# Tuning a minibinder against a Burkholderia IclR-ED domain protein

The starting design is a 64-residue minibinder that lays its third strand alongside a strand of its target, an IclR-ED domain-containing protein from the Burkholderia cepacia complex.

Target sequence: MFVGRPYAVDLFATTRVTTALFVQDGSSTVRCVEKIHGPNEPLDTGNPGTCAPMHCTAAGKVILAFSGKATAQLPESLVQYTPRTIGDPAILNKELALIRRDGYGIEGEEWRRGVSAVAVPIVNRYNQVLGALSCGGQSAVSDWTDETMVQVRKIAEIMKDQARRIATAMESTRGS

Starting design: MRYIKMSPKDIKKLGLREIFGLDKEPNLEIFVKVEGNVVKFKVKIDKGTPYIDILKDEFLKDIN

A model of the two together, with the target as the first chain:
């Protein structure tokens, strides 16, 4: 049984924002393993089984930031999916440093237009990244006001708490 | 493809309250469908209706 699922369900119930769980799948991609959403999900992004690039997704950037893998192992250029995609590994490294500082990462239409997300890492007591918890959906970056960013930071703190609970729950079942 | 309402007996047998963390929900209804390799749940509770989509193989591991 995935013992972390109740915390992801609770996060959706609290925020009412589409919530997803991602794991790393290969050196440069993440895979969605679970999605919790409302009745009218407008975009088919982050569905279970879907793979996405790490450098341009909130979940992927968070996993990169906390996995201990530097972008020195990434190609010299990164695929541009939108005008907002970070295509320069040096710029990506600077963003990853901010993500390590803040404990969350943001995707603003970097993989797909009109889709934005916030993510936090799921890290065990050995500092191993187990995956990422993501909240997001249809949102244009032009809608991101200072008030919106205050709410994003508040949601990120809730997400950090749930991610800690997920990691703790997974360690307890593995310890037995 | 349509959601099919699950019986209370099947919800209990599969342990879905525990799997979704809904032990305390007094008015739980669960509907299910399978689309390709994804099992989709429509979960009606007092505070709303979360939809939970899980890879079929991962869900089968969860129910043992």
């Amino acid at each position: 049984m995935f013992v972390g699922r109740p915390y992801a369900v609770d996060l959706f119930a609290t925020t009412r924002v589409t919530t997803a769980l991602f794991v790393q799948d290969g050196s440069s991609t993440v895979r969605c393993v679970e999605k919790i959403h409302g009745p009218n999900e407008p975009l088919d992004t982050g569905n279970p089984g879907t793979c996405a690039p790490m450098h341009c997704t909130a979940a992927g950037k968070v996993i990169l930031a906390f996995s201990g893998k530097a972008t020195a192992q990434l190609p010299e250029s990164l695929v541009q999916y939108t005008p907002r995609t970070i295509g320069d590994p040096a710029i990506l490294n600077k963003e990853l440093a901010l993500i390590r500082r803040d404990g969350y990462g943001i995707e603003g239409e970097e993989w797909r237009r009109g889709v934005s997300a916030v993510a936090v890492p799921i890290v065990n007591r050995y500092n191993q990244v187990l995956g990422a918890l993501s909240c997001g959906g249809q949102s244009a970056v032009s809608d991101w006001t200072d008030e919106t960013m205050v709410q994003v930071r508040k949601i990120a703190e809730i997400m950090k708490d749930q991610a800690r609970r997920i990691a703790t729950a997974m360690e307890s079942t593995r310890g037995s | 493809m349509r959601y099919i309402k699950m019986s209370p007996k099947d919800i209990k047998k599969l342990g879905l309250r525990e799997i979704f963390g809904l032990d305390k929900e007094p008015n739980l209804e669960i509907f299910v469908k399978v689309e390709g390799n994804v099992v989709k749940f429509k979960v009606k509770i007092d505070k709303g209706t979360p939809y939970i989509d899980i890879l079929k193989d991962e869900f089968l591991k969860d129910i043992n």

Binder residues Y51 and D53 form backbone hydrogen bonds with target H37 and K35, respectively. Binder I19, F20, I54 and D62 gather around target R5, while binder V38, D53 and L55 rest against target P48. Every structure and binding outcome here comes from computation, not measurement.

Each trial mutates the working design, meaning the best design so far.

## Trial 1: V38I

Problem: Binder V38, in the second strand, touches target P48. Does V38I push predicted affinity up or down?

Solution: Neither, it seems, so valine stays. Isoleucine also touches P48, and its extra carbon brings no new partner.

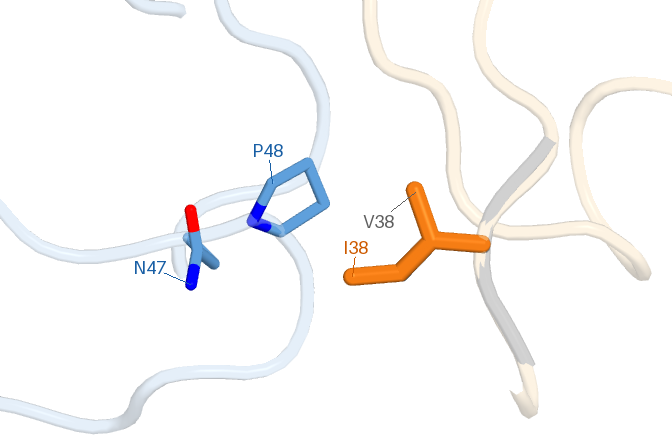
V38I beside target N47 and P48, with the old side chain gray, the new one orange and target residues blue. Each close-up shows one of several predicted models, with close polar atoms joined by dashes; the discussion ignores those that don't recur across predictions.

## Trial 2: V38L

Problem: In what direction, if any, would V38L, at the same contact with target P48, move predicted binding?

Solution: Sharply downward, and valine stays. The variant cannot be placed reliably on the target. Valine and isoleucine both branch at the beta carbon, so this strand position may need that shape, which leucine lacks.

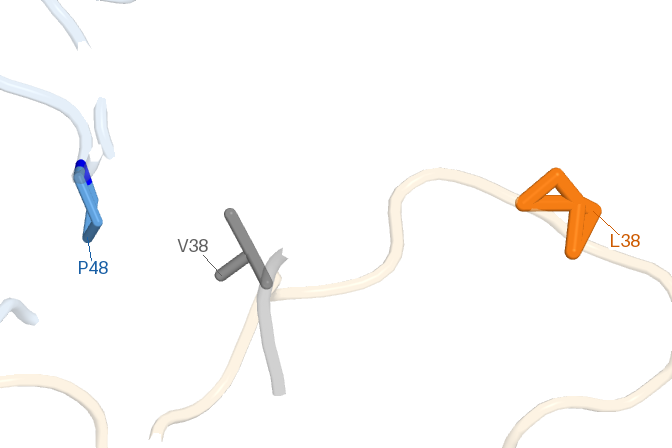
V38L, overlaid on the working design's pose, beside target P48.

## Trial 3: D62Y

Problem: Binder D62, in the third helix, touches target M1 and F2, hydrogen-bonds to the F2 backbone and forms a salt bridge with R5. Up, down or flat: how does D62Y affect predicted binding?

Solution: Down, so aspartate stays. Tyrosine only grazes the target, and binder F20 loses contact with R5. A bulky neutral ring probably cannot replace the carboxylate's polar interactions.

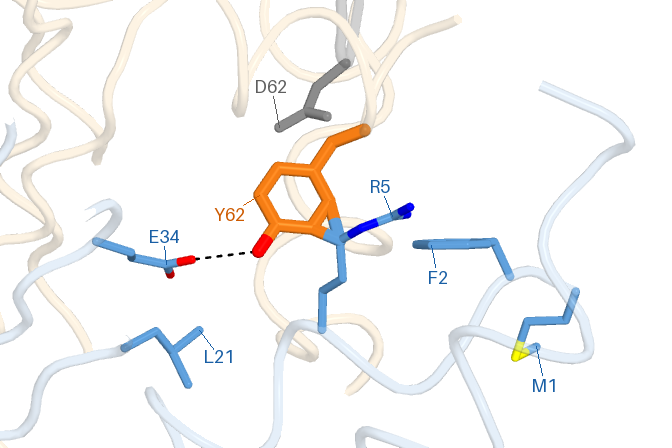
D62Y among target M1, F2, R5, L21 and E34.

## Trial 4: Y51L

Problem: Binder Y51 pairs with the backbone of target H37 and lies against H37, G38 and P39. If the working design acquired Y51L, which way would predicted binding move?

Solution: Far downward, most likely, so tyrosine stays. No dependable model of the complex emerges. The flat ring may cover this target loop in a way leucine cannot.

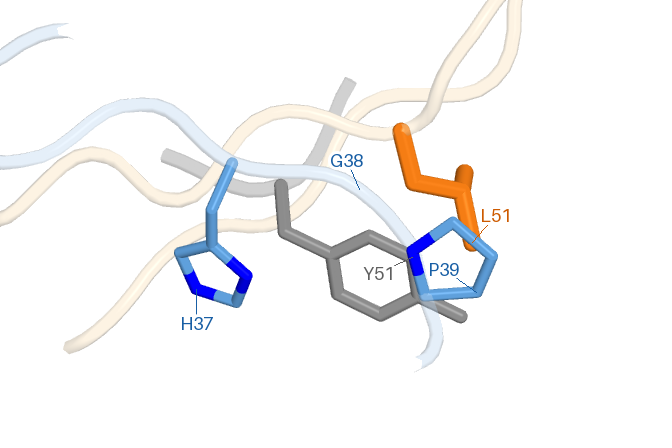
Y51L, overlaid on the working design's pose, beside target H37, G38 and P39.

## Trial 5: G21Q and L55F

Problem: Binder loop residue G21 grazes target P6, and strand residue L55 touches V33 and P48. Do G21Q and L55F push predicted affinity up or down?

Solution: Down, and neither is kept. Q21 settles against P6. F55 retains leucine's partners, adds target R31 and G49, and pairs with the V33 backbone. These added contacts do not explain the decline, and either mutation could be responsible.

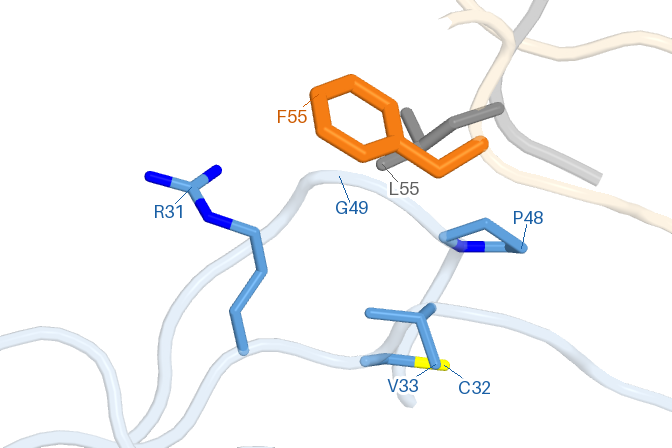
L55F with target R31, V33, P48 and G49.

## Trial 6: I19M

Problem: Binder I19, in the second helix, contacts target M1 and R5. In what direction, if any, would I19M move predicted binding?

Solution: Upward, and I19M joins the working design. Methionine keeps only the R5 contact, so the contacts alone do not explain the gain. Its flexible, unbranched chain may suit the helix or fit better along the arginine.

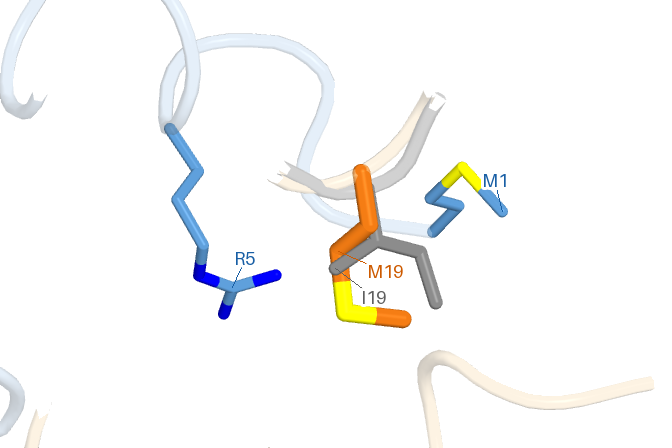
I19M beside target M1 and R5.

## Trial 7: D62A

Problem: Binder D62 still engages target M1, F2 and R5. Up, down or flat: how does D62A affect predicted binding?

Solution: Down by a wide margin, so aspartate stays. Alanine scarcely reaches F2 and R5, and binder F20 loses R5. Binder I52 gains contacts with target V9 and E34, apparently too little to offset the missing salt bridge and hydrogen bond.

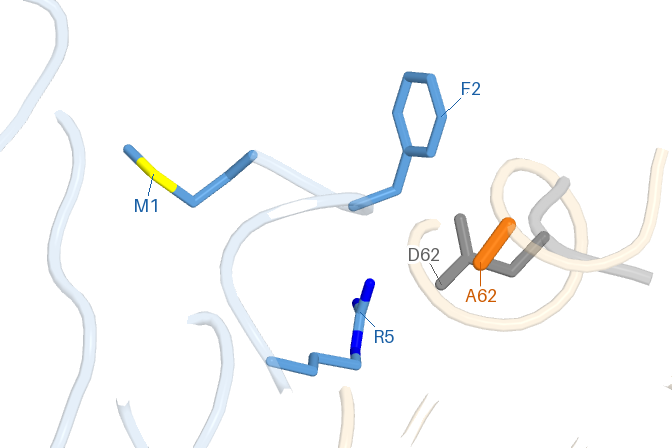
D62A beside target M1, F2 and R5.

## Trial 8: D62N

Problem: Binder D62 pairs its negative charge with target R5. If the working design acquired the similarly sized but neutral D62N, which way would predicted binding move?

Solution: Downward, most likely, and it is not kept. Asparagine touches target F2 and hydrogen-bonds to R5, but loses the salt bridge, the F2 backbone bond and the M1 contact. Matching aspartate's shape seems insufficient.

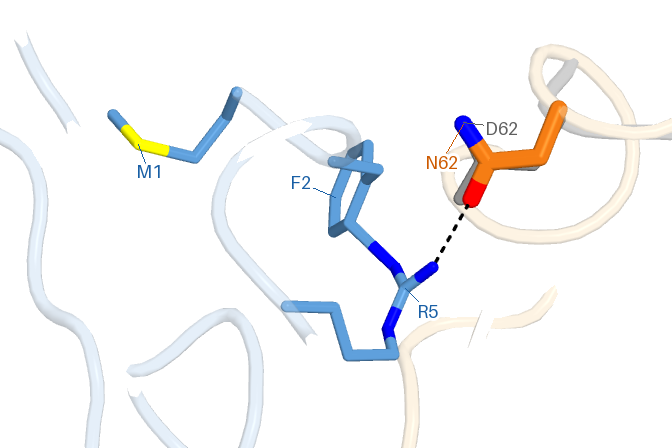
D62N beside target M1, F2 and R5.

## Trial 9: I54F

Problem: Binder I54, in the third strand, rests against target R5 and E34. Does I54F push predicted affinity up or down?

Solution: Steeply down, so isoleucine stays. Phenylalanine keeps both partners, but binder F20 loses R5 and binder D62 loses its hydrogen bond to target F2. The larger ring probably crowds the cluster around R5.

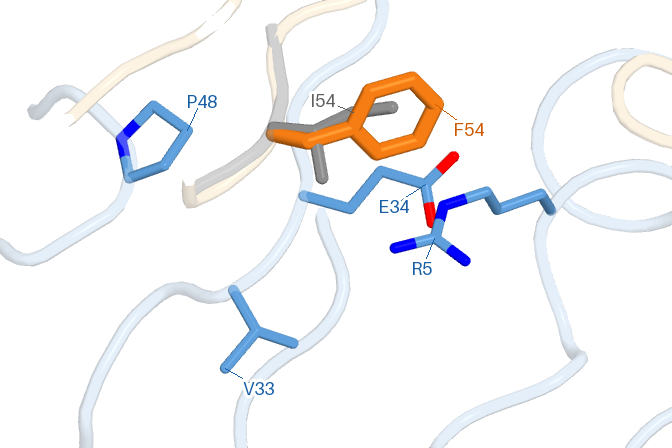
I54F with target R5, V33, E34 and P48.

## Trial 10: P50M

Problem: Binder P50, early in the third strand, touches target F12. In what direction, if any, would P50M move predicted binding?

Solution: Upward, and P50M is carried forward. Methionine reaches both V9 and F12 on a target helix, probably covering this hydrophobic patch more fully than compact proline.

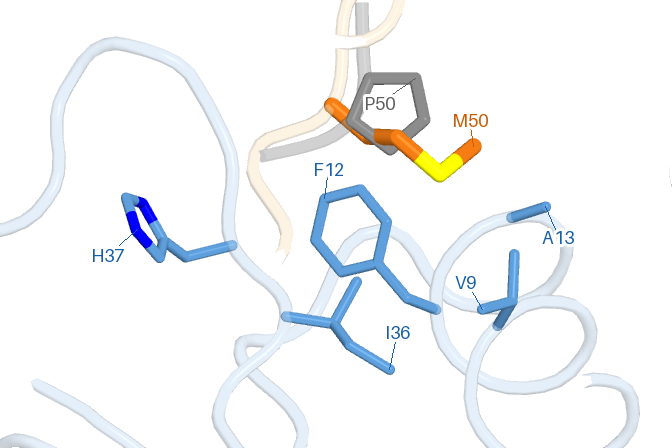
P50M with target V9, F12, A13, I36 and H37.

## Trial 11: G21R and M50Q

Problem: Binder G21 skims target P6, while M50 covers V9 and F12. Up, down or flat: how do G21R and M50Q together affect predicted binding?

Solution: Far down, and both are dropped. R21 contacts P6 and forms a salt bridge with target D10, while Q50 keeps F12 but loses V9. A polar amide may suit that patch poorly, or the binder loop may need glycine's flexibility. This trial cannot separate the two.

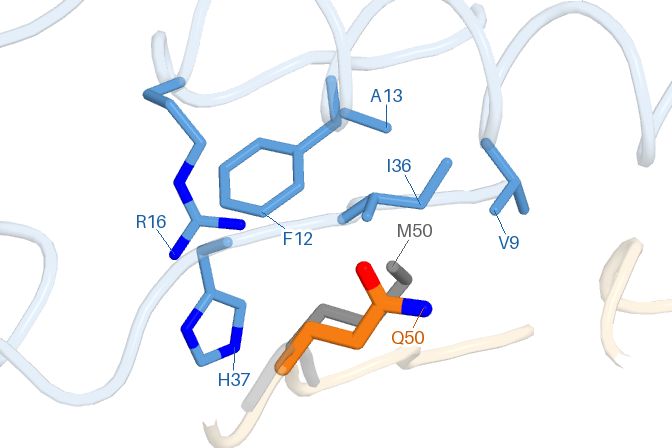
M50Q with target V9, F12 and their neighbours.

## Trial 12: R2E and E58Y

Problem: Neither binder R2, in a loop, nor E58, in the third helix, steadily touches the target. If the working design acquired R2E and E58Y, which way would predicted binding move?

Solution: Upward, most likely, and both are kept. Y58 lies against target V33, while E2 has no steady partner. The new hydrophobic contact is a plausible cause, but neither mutation is tested alone.

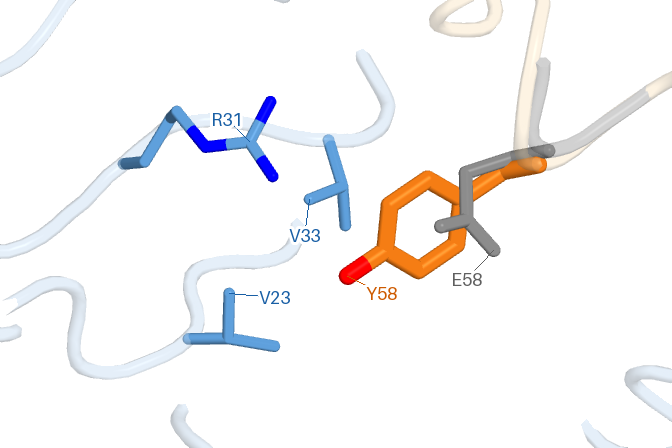
E58Y beside target V23, R31 and V33.

## Trial 13: K61R

Problem: Binder K61, in the third helix, makes no lasting target contact. Does K61R push predicted affinity up or down?

Solution: Neither, it seems, so lysine stays. Arginine preserves the charge and merely brushes target M1, probably too lightly to matter.

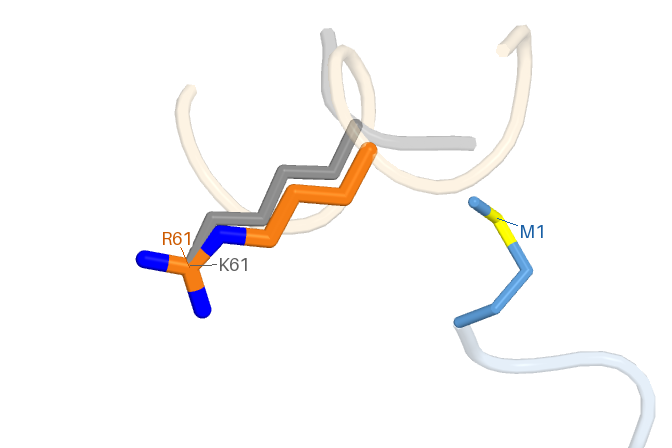
K61R near target M1.

## Trial 14: Y51N and L55E

Problem: Binder Y51 covers target H37, G38 and P39. Binder L55 touches V33 and P48 and now pairs with the V33 backbone. In what direction, if any, would Y51N with L55E move predicted binding?

Solution: Downward, and neither is kept. The backbone bonds survive, but N51 loses G38 and P39. E55 gives up P48 while gaining target G49 and a salt bridge with R31. Lost nonpolar contact at either position may outweigh the new charge pair.

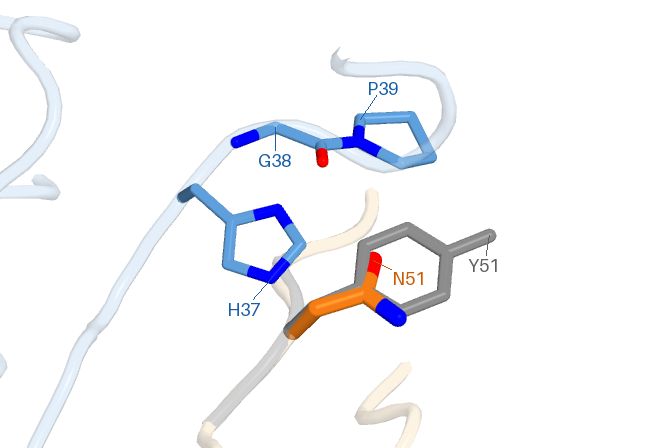
Y51N beside target H37, G38 and P39.

## Trial 15: D62N

Problem: In the current working design, binder D62 touches target F2, bonds to its backbone and forms a salt bridge with R5. Up, down or flat: how does D62N affect predicted binding here?

Solution: Down again, so aspartate stays. This time asparagine hydrogen-bonds to both the F2 backbone and R5, though it no longer nestles against F2. That strengthens the inference that the charge itself matters.

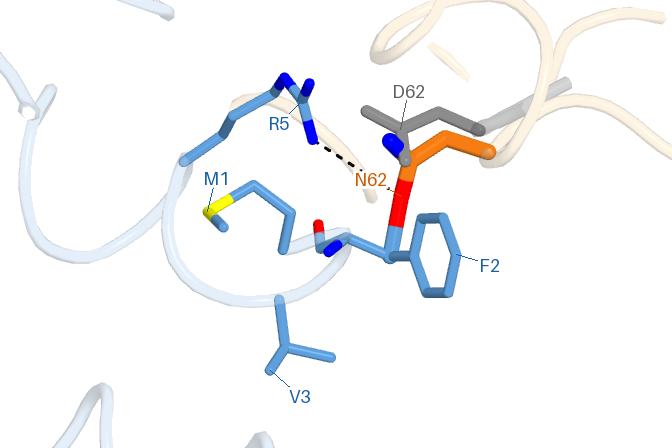
D62N with target M1, F2, V3 and R5.

## Trial 16: Y58M and D62E

Problem: Binder Y58 touches target V33, and D62 engages F2 and R5. If the working design acquired Y58M and D62E, which way would predicted binding move?

Solution: Probably nowhere, so the working design stands. M58 keeps V33. E62 retains the salt bridge and F2 contact, touches target M1, and trades the F2 hydrogen bond for a backbone bond with M1. Both replacements may preserve the essential chemistry, though opposing effects could also cancel.

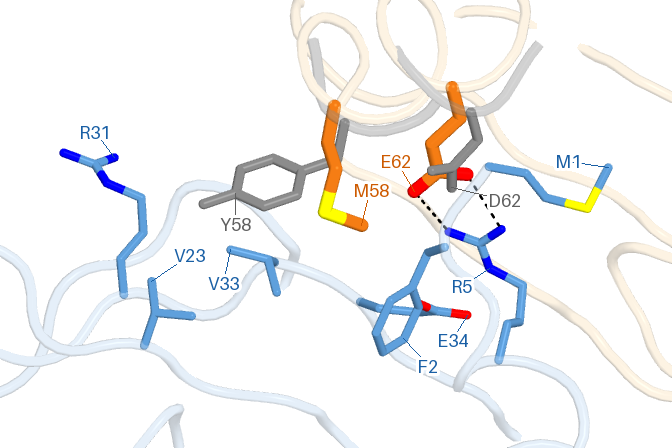
Y58M and D62E with target residues including M1, F2, R5 and V33.

## The final design

The best design comes from trial 12 and carries R2E, I19M, P50M and E58Y. It is predicted to bind far better than the starting design, with a confidently modelled interface.

Final sequence: MEYIKMSPKDIKKLGLREMFGLDKEPNLEIFVKVEGNVVKFKVKIDKGTMYIDILKDYFLKDIN

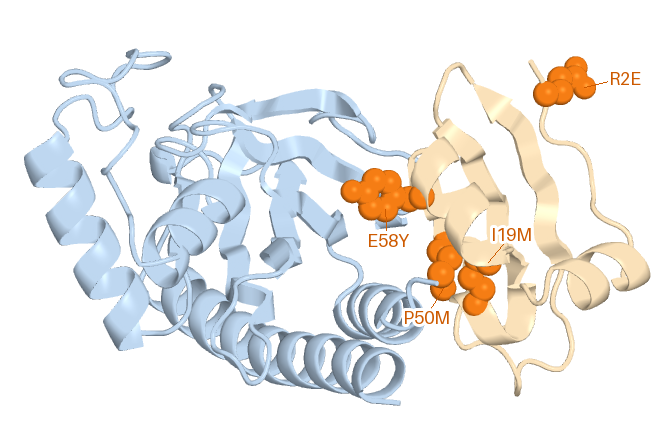
The final complex, with the target pale blue, the binder pale orange and the side chains changed by R2E, I19M, P50M and E58Y as orange spheres.

## What this target wants

The predictions favor a binder strand whose positions 51, 53 and 55 pair with the backbone of target H37, K35 and V33. Around target R5, they favor a negative charge at binder position 62, supported by nonpolar M19, F20 and I54. Elsewhere on the binder, they favor methionine at 50 for target V9 and F12, tyrosine at 51 for H37 through P39, and a beta-branched residue at 38 for P48. Leucine at 55 and tyrosine or methionine at 58 appear to suit target V33, though that evidence comes from paired mutations.

The predictions argue against neutral residues at binder position 62, leucine at 38 or 51, and phenylalanine at 54. More tentatively, they discourage replacing G21 or putting glutamine at 50, asparagine at 51, or glutamate or phenylalanine at 55. Added contacts, even salt bridges, do not guarantee better predicted binding.